The target is a protein from Alphaproteobacteria, annotated as a branched-chain amino acid transport system permease. Its binding site centres on a largely hydrophobic strand with backbone groups free for pairing, bordered by a loop with an exposed phenylalanine and by several charged side chains.

The target sequence is: MVYKIDADADRQYIEEFRKMPIGAHSPGLQRVLTIMRLDRGGDQYILVCRKLFEEYVIGKMPPDRDDPIEIEDDMVFATREEAEWEMFCRRWREHTGESINRPFGDE

The starting design, a 75-residue minibinder, is: PTEEKKEIKRQLEESRDFWKSKNLKALGVSPEDHKALLRHRTTGKSYLYDLKTKELREISESEIQNYFFIYVPNQ

Predicted structure:
């Protein structure tokens, strides 16, 4: 049985993650993040630095470790937190069908 | 950069020659754990390197998922 993220019951964790993508998370958010990281038999989002700690991009880890990492060069983030937010939003949409229309940072 | 980020960069640079001598290539780093994820260039096996203690051990795919690595595609 696969546990499922519920856009209504888990909605509070969107703001918790947005406010602090890196750090100590509540047990509920930890469970959401664990579910998001489950192996789905395909590509997994990974955080890639083109310049360590300076230029962050999103990549995909291929199912076969011998295949090259796929990198998305069209979106470059200055901070880890910004990249984490983008990945979280993609995973939220994948798991719930609902898009988060809220940029990282202000408000 | 923060002092922690500077220290991690220094530790990575300090370790590069050792990793090369072991035919290991750096794939990524977990800053929170002070660990580097390495891959043996010919066998493809994954290794975990503690940047503080300099301990090296083989790591499984399931264990890799316990860490949050920031990947660095070229070393």
């Amino acid at each position: 049985m696969v546990y499922k993220i519920d856009a209504d019951a888990d909605r509070q964790y969107i703001e918790e993650f947005r406010k602090m993508p890196i750090g100590a998370h509540s047990p509920g958010l930890q469970r959401v993040l664990t579910i998001m990281r489950l192996d789905r038999g395909g590509d997994q989002y990974i955080l890639v630095c083109r310049k360590l700690f300076e230029e962050y991009v999103i990549g995909k880890m291929p199912p076969d470790r011998d295949d090259p990492i796929e990198i998305e060069d069209d979106m470059v983030f200055a901070t880890r937190e910004e990249a984490e937010w983008e990945m979280f939003c993609r995973r939220w949409r994948e798991h719930t069908g609902e898009s988060i229309n809220r940029p990282f940072g202000d408000e | 950069p923060t002092e922690e980020k500077k220290e991690i960069k220094r530790q990575l640079e300090e370790s590069r020659d050792f990793w090369k001598s072991k035919n290991l290539k750096a794939l990524g780093v977990s800053p929170e754990d002070h660990k580097a994820l390495l891959r043996h260039r010919t066998t493809g096996k994954s290794y975990l390197y503690d940047l503080k203690t300099k301990e090296l051990r083989e790591i499984s795919e399931s264990e890799i998922q316990n860490y949050f690595f920031i990947y660095v595609p070229n070393q």

Every structure here is a model, and every effect on binding comes from calculation rather than experiment.

At the start, a loop near the binder's C-terminus lies along the target strand. Binder Y71 makes backbone hydrogen bonds with target L47 and C49, while binder F68 and I70 rest against target L47 and R80. Binder K5, I8, K9 and P31 gather around target F53, and binder K9, E32 and E61 form salt bridges with target E54, R80 and R65, respectively. Each step mutates the working design, meaning the best binder so far, and is judged against it.

Step 1, E32L/I70L, is predicted to impair binding. In the working design, E32 pairs with target R80 and I70 sits against target L47, C49 and R80. The variant cannot be placed reliably, so its contacts are unknown. Losing the charge or reshaping the hydrophobic side chain could each be responsible.

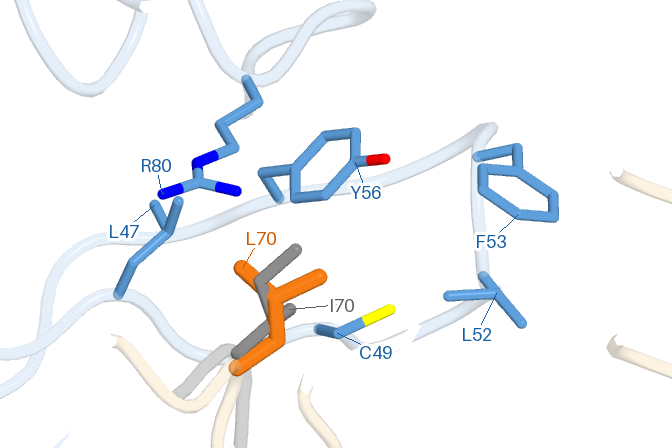
I70L among target L47, C49, Y56 and R80, with the old side chain in gray, the new one in orange and target residues in blue. The close-ups each come from a single predicted structure, whose polar contacts are dashed; the text goes by what most predictions agree on, which may be fewer bonds.

Step 2, F69W/Y71I, scores far below the working design. Binder F69 only grazes target L47, but Y71 lies against target I46, V48 and M61. Isoleucine may be too short to cover that surface, and tryptophan may crowd the binder's own loop. With no trustworthy model of the new complex, both remain guesses.

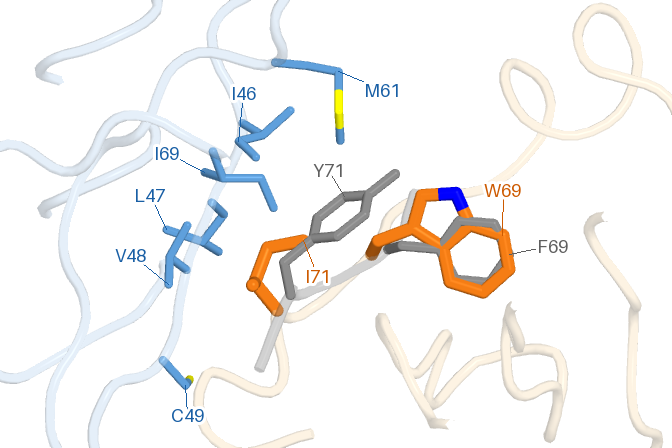
F69W/Y71I laid onto the earlier design's pose, beside target I46, L47, V48 and M61.

Step 3, V29I/F68N, is predicted to improve binding and becomes the working design. Binder F68 lay against target L47, R80 and E84, whereas N68 meets target R37 and hydrogen-bonds to E84. A small polar side chain may suit these charged neighbours better than a ring. Binder I29 adds a light touch on target F53 and could share the credit. The gain comes despite loss of the salt bridge from binder K9 to target E54.

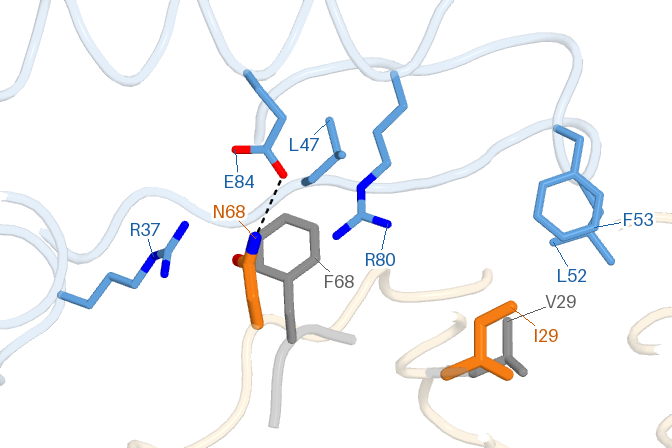
V29I/F68N with target R37, L52, F53, R80 and E84.

With K9I/N68Q in step 4, predicted affinity falls. Binder position 9 keeps target F53 but loses L52, and Q68 stays against target R37 without the hydrogen bond to E84. Glutamine offers the same amide as asparagine one carbon farther out, which may misplace it, though neither mutation is tested alone.

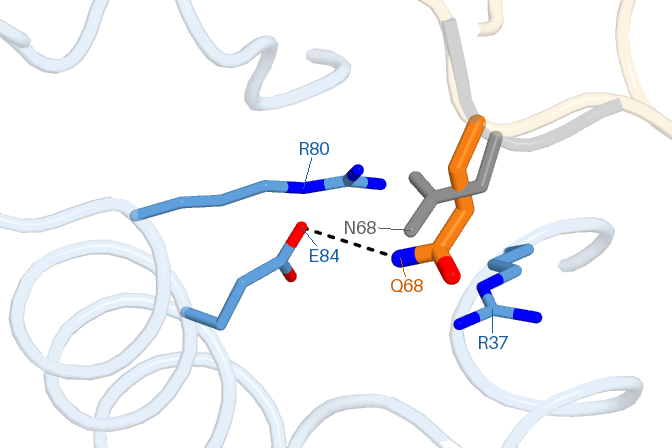
N68Q near target R37, R80 and E84.

In step 5, K9R/Y71Q, predicted affinity falls sharply, and no dependable binding mode emerges. Arginine preserves the charge and long stem that binder K9 presents to target L52 and F53. Glutamine, however, replaces an aromatic ring with an amide on a hydrophobic surface, which makes Y71Q the likelier cause.

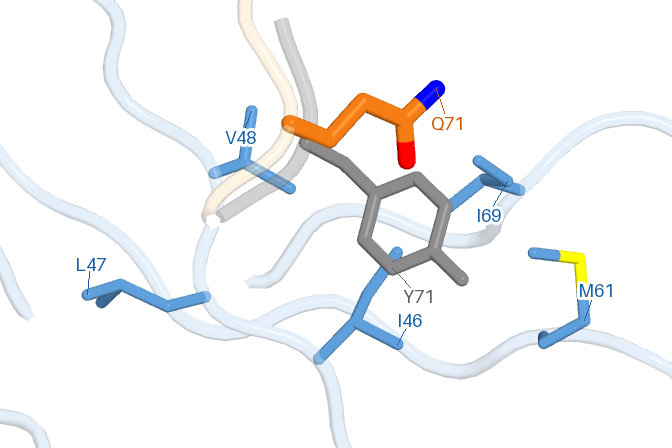
Y71Q facing target I46, V48, M61 and I69.

Step 6, F69Y, is predicted to impair binding severely. Binder F69 has only marginal contact with target L47, yet adding a hydroxyl leaves the complex without a reliable model. The contacts do not explain this. The ring may support the binder's own fold in a spot that cannot accommodate a polar group.

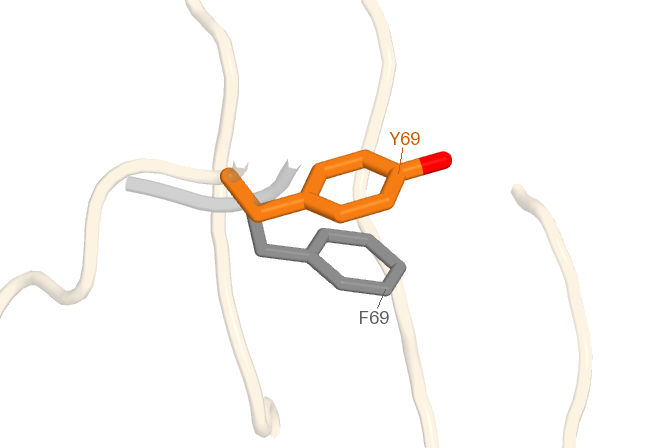
F69Y, with no target residue close enough to be drawn.

Step 7, K5H/P31V, scores above the working design, and both mutations are carried forward. Binder H5 leans on target F53 as the lysine did. V31 makes firm contact with that ring where proline had been only brushing it, and binder I29 closes in too. A snugger fit around target F53 may explain the gain, even though binder N68 lets go of target R37 and E84.

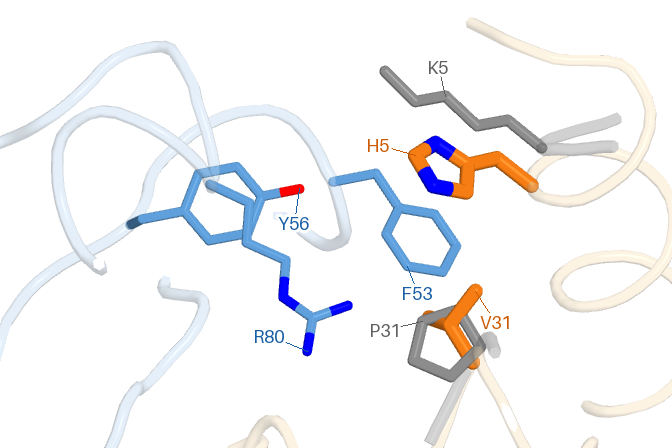
K5H/P31V with target F53, Y56 and R80.

With V72F in step 8, predicted affinity rises, and the mutation joins the working design. Binder V72 scarcely reached target C49 and L52, while the larger phenylalanine settles against C49. As the only mutation it earns the credit, probably by covering more of the hydrophobic strand. Elsewhere, binder K9 loses its contact with target L52, and binder I29 its contact with target F53.

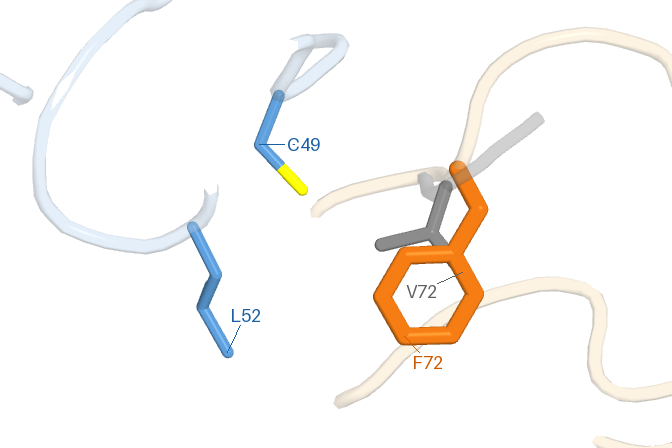
V72F beside target C49 and L52.

Step 9, K9E, leaves predicted binding about the same, so lysine stays. In the working design, binder K9 once again forms a salt bridge with target E54. Glutamate gives that up but still lies against target F53, suggesting that the side chain's carbon stem matters more here than its charge.

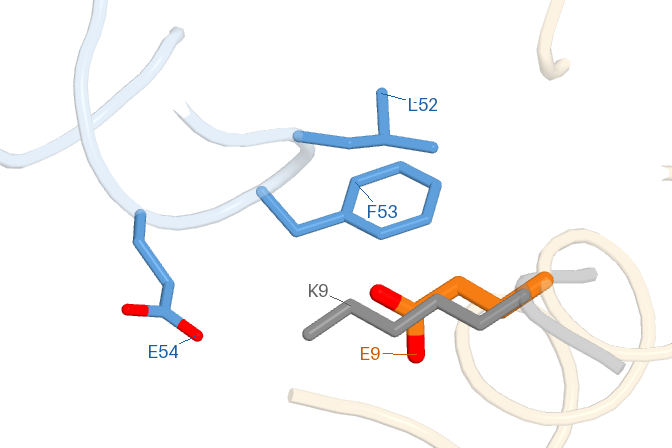
K9E next to target L52, F53 and E54.

Step 10, I8V/L12A, scores far below the working design. Both mutations shorten hydrophobic side chains on the binder's first helix. V8 hardly reaches target F53, which I8 pressed against, and A12 loses the light contact that L12 had with target L52. Binder F72 also comes away from target C49, so the larger residues may brace neighbouring parts of the interface.

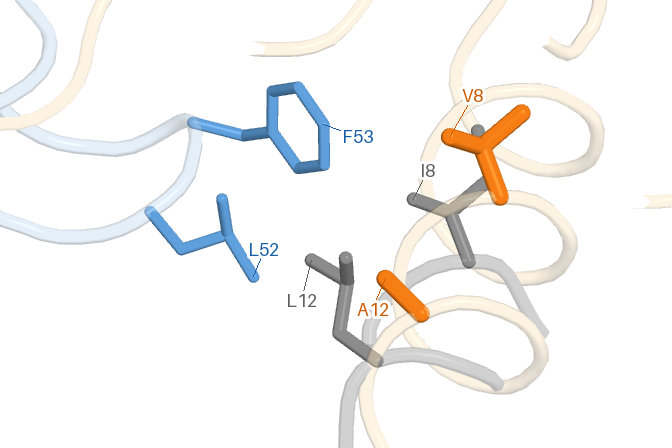
I8V/L12A opposite target L52 and F53.

Step 11, E32D/F72R, is predicted to impair binding. Binder D32 preserves the salt bridge to target R80, but R72 leaves target C49 and only skims V48 and I69. Trading a hydrophobic ring for a flexible, charged side chain seems the main cost, although binder N68 also loses the hydrogen bond it now makes to target R37.

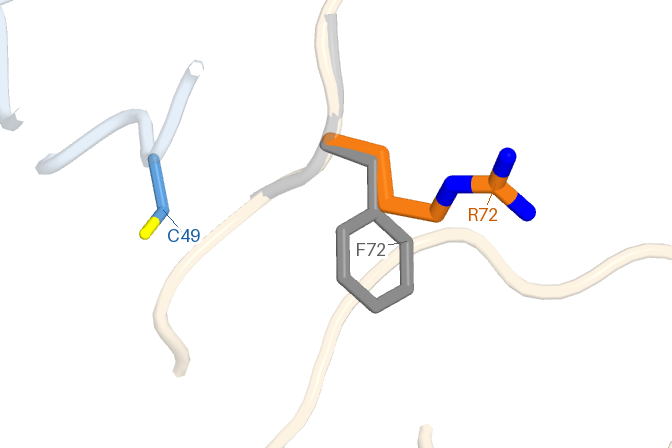
F72R beside target C49.

Step 12, P73Q, scores level with the working design and is not kept. Binder P73 rests on target V48, C49 and R50. Glutamine retains the packing with V48 and R50 and makes a backbone hydrogen bond with C49. The new bond may roughly offset the loss of proline's rigidity and some of its packing.

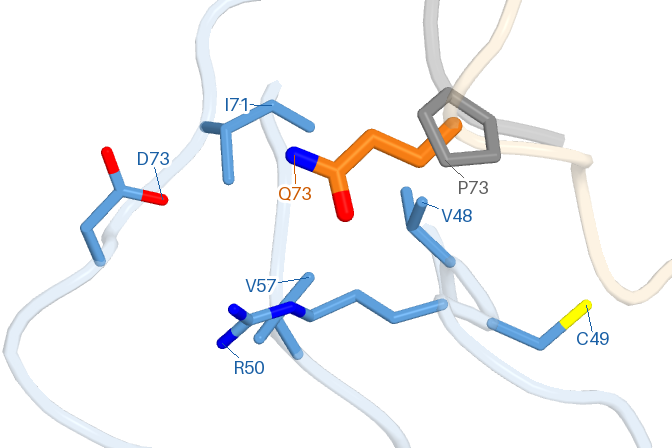
P73Q along target V48, C49 and R50.

With F72D in step 13, predicted affinity falls steeply. The binder ring that covered target C49 is gone, and the variant has no convincing placement on the target. Aspartate is short and costly to strip of water, so it is probably a poor match for this nonpolar spot.

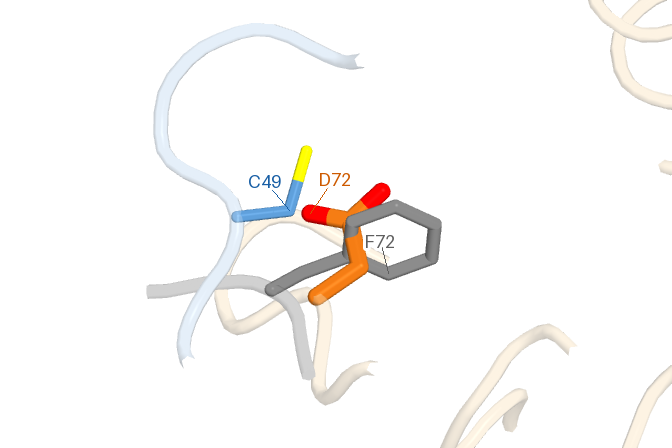
F72D next to target C49.

Step 14, F18L/V31P, makes little difference to predicted binding, and the working design stands. Binder position 18 has no lasting contact with the target in either form. The restored P31 now sits against target F53 as valine does, which suggests that valine is not essential here and cautions against crediting it alone for step 7.

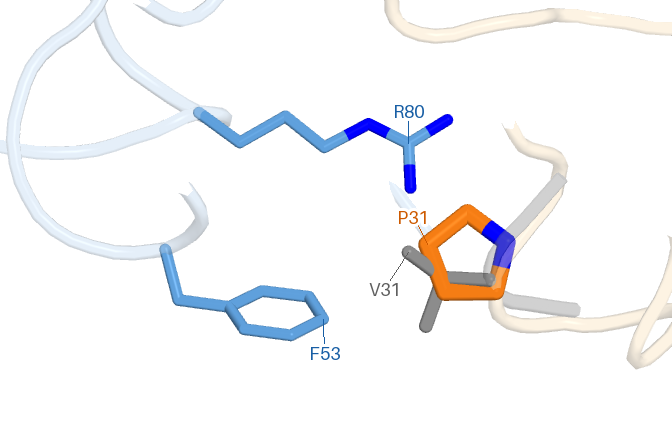
V31P near target F53 and R80.

Step 15, H5R/Y71P, is predicted to impair binding greatly. Binder R5 still meets target F53. P71 stays on the strand, but loses the tyrosine's contacts with target M61 and I69 and its backbone hydrogen bond to target L47. Proline has no amide hydrogen to donate, so broken strand pairing plausibly adds to the cost of losing the aromatic ring.

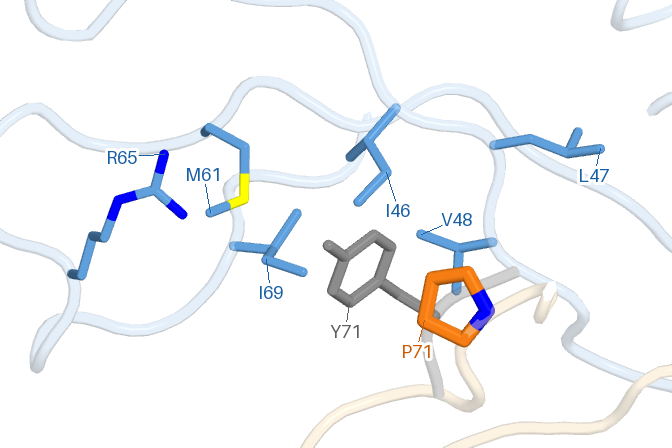
Y71P against target I46, L47, V48, M61 and I69.

Step 16, N68T/F72Q, scores far below the working design. Binder T68 lacks the asparagine's hydrogen bond to target R37, and Q72 makes only glancing contact with target V48, C49 and I69. The result fits the other polar replacements of binder F72, but the damage cannot be divided between these mutations.

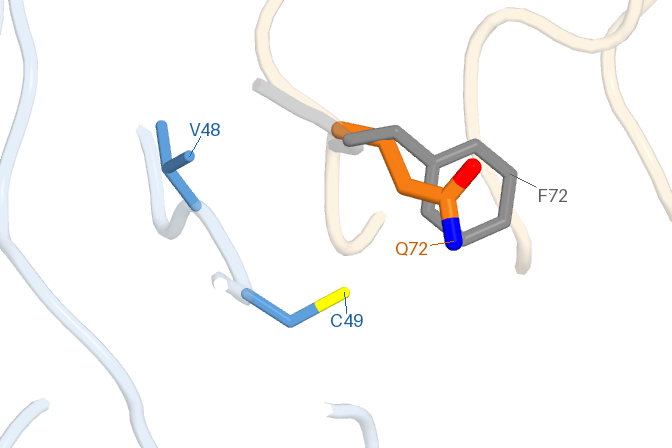
F72Q beside target V48 and C49.

After R39E/Q65M in step 17, predicted affinity is essentially unchanged, and neither mutation is kept. Binder R39 had a salt bridge with target D66, while E39 merely brushes target R65. Meanwhile, binder M65 nestles against target L38, which glutamine hardly reached. The hydrophobic gain may balance the electrostatic loss, or both may be minor.

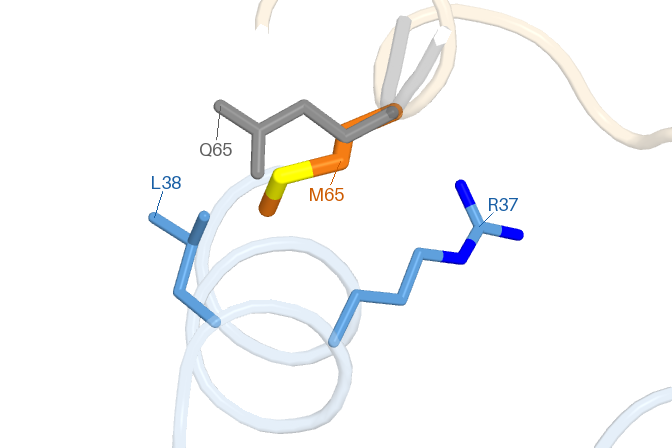
Q65M near target R37 and L38.

With K9M/I70L in step 18, predicted affinity falls. Binder M9 trades the salt bridge with target E54 for contact with target L52. L70 keeps target L47, Y56 and R80 but loses C49. Since K9E gave up the same salt bridge at no clear cost, leucine's different branching is the stronger suspect, in line with step 1.

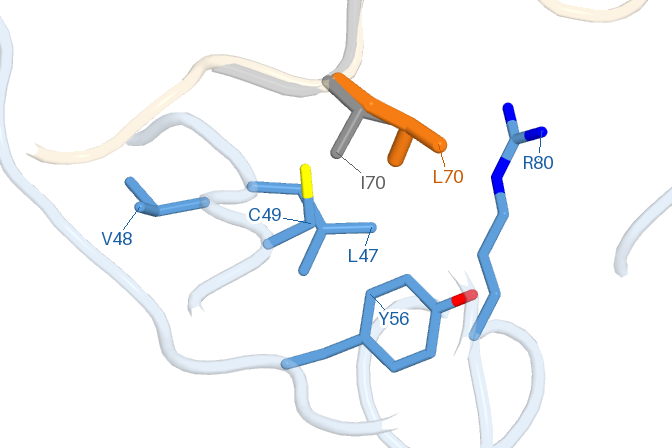
I70L among target L47, C49, Y56 and R80.

Step 19, E61Y/I70R, is predicted to impair binding severely. Binder Y61 still lies against target R65 but cannot form the glutamate's salt bridge. R70 loses the isoleucine's contact with target Y56 and brings a positive charge close to target R80. Lost attraction and added repulsion probably both contribute.

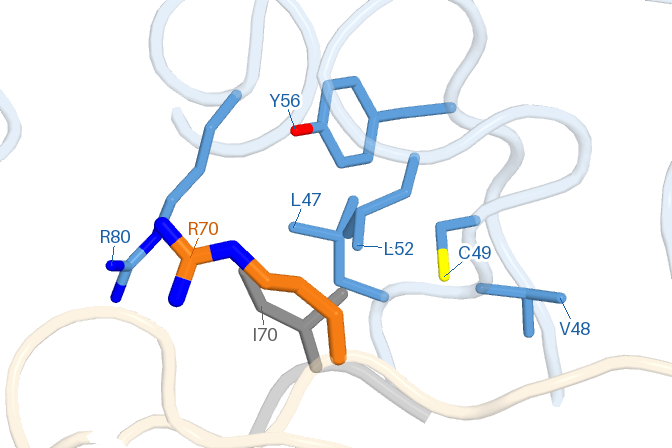
I70R with target L47, C49, Y56 and R80.

The best design in the series is the one from step 8, carrying K5H/V29I/P31V/F68N/V72F. It scores far above the start, and its interface is modelled with confidence.

Its sequence is: PTEEHKEIKRQLEESRDFWKSKNLKALGISVEDHKALLRHRTTGKSYLYDLKTKELREISESEIQNYNFIYFPNQ

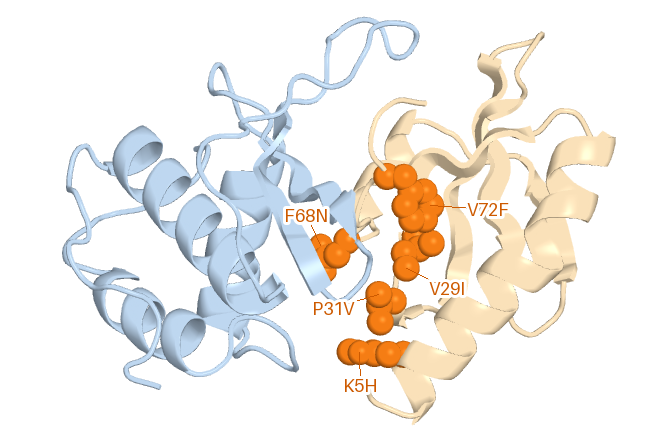
The whole final complex, with the target in pale blue, the binder in pale orange and the side chains that differ from the start as orange spheres.

The predictions favor a binder that pairs its backbone with target L47 and C49 and covers that strand with well-fitted hydrophobic side chains. In this binder, that means isoleucine at 70, tyrosine at 71 reaching target I46, M61 and I69, and phenylalanine at 72 over target C49. The case for F72 is the most direct, since the other two positions change only alongside further mutations. Binder F69 is also worth keeping, despite its slight contact with the target.

They also favor a close-fitting cradle for target F53, built from binder positions 5, 8, 9 and 31, with full-sized hydrophobic residues at 8 and nearby 12. Packing appears to count for more than charge at 9, and either valine or proline can serve at 31. Around the rim, the best design places a small polar residue, N68, by target R37, and the acidic E32 and E61 opposite target R80 and R65, though no step isolates their contributions.

The changes to avoid, by these predictions, are charged or polar side chains at binder positions 70 and 72, loss of the aromatic ring or the backbone hydrogen donor at 71, a larger or more polar ring at 69, and trimming positions 8 and 12 together.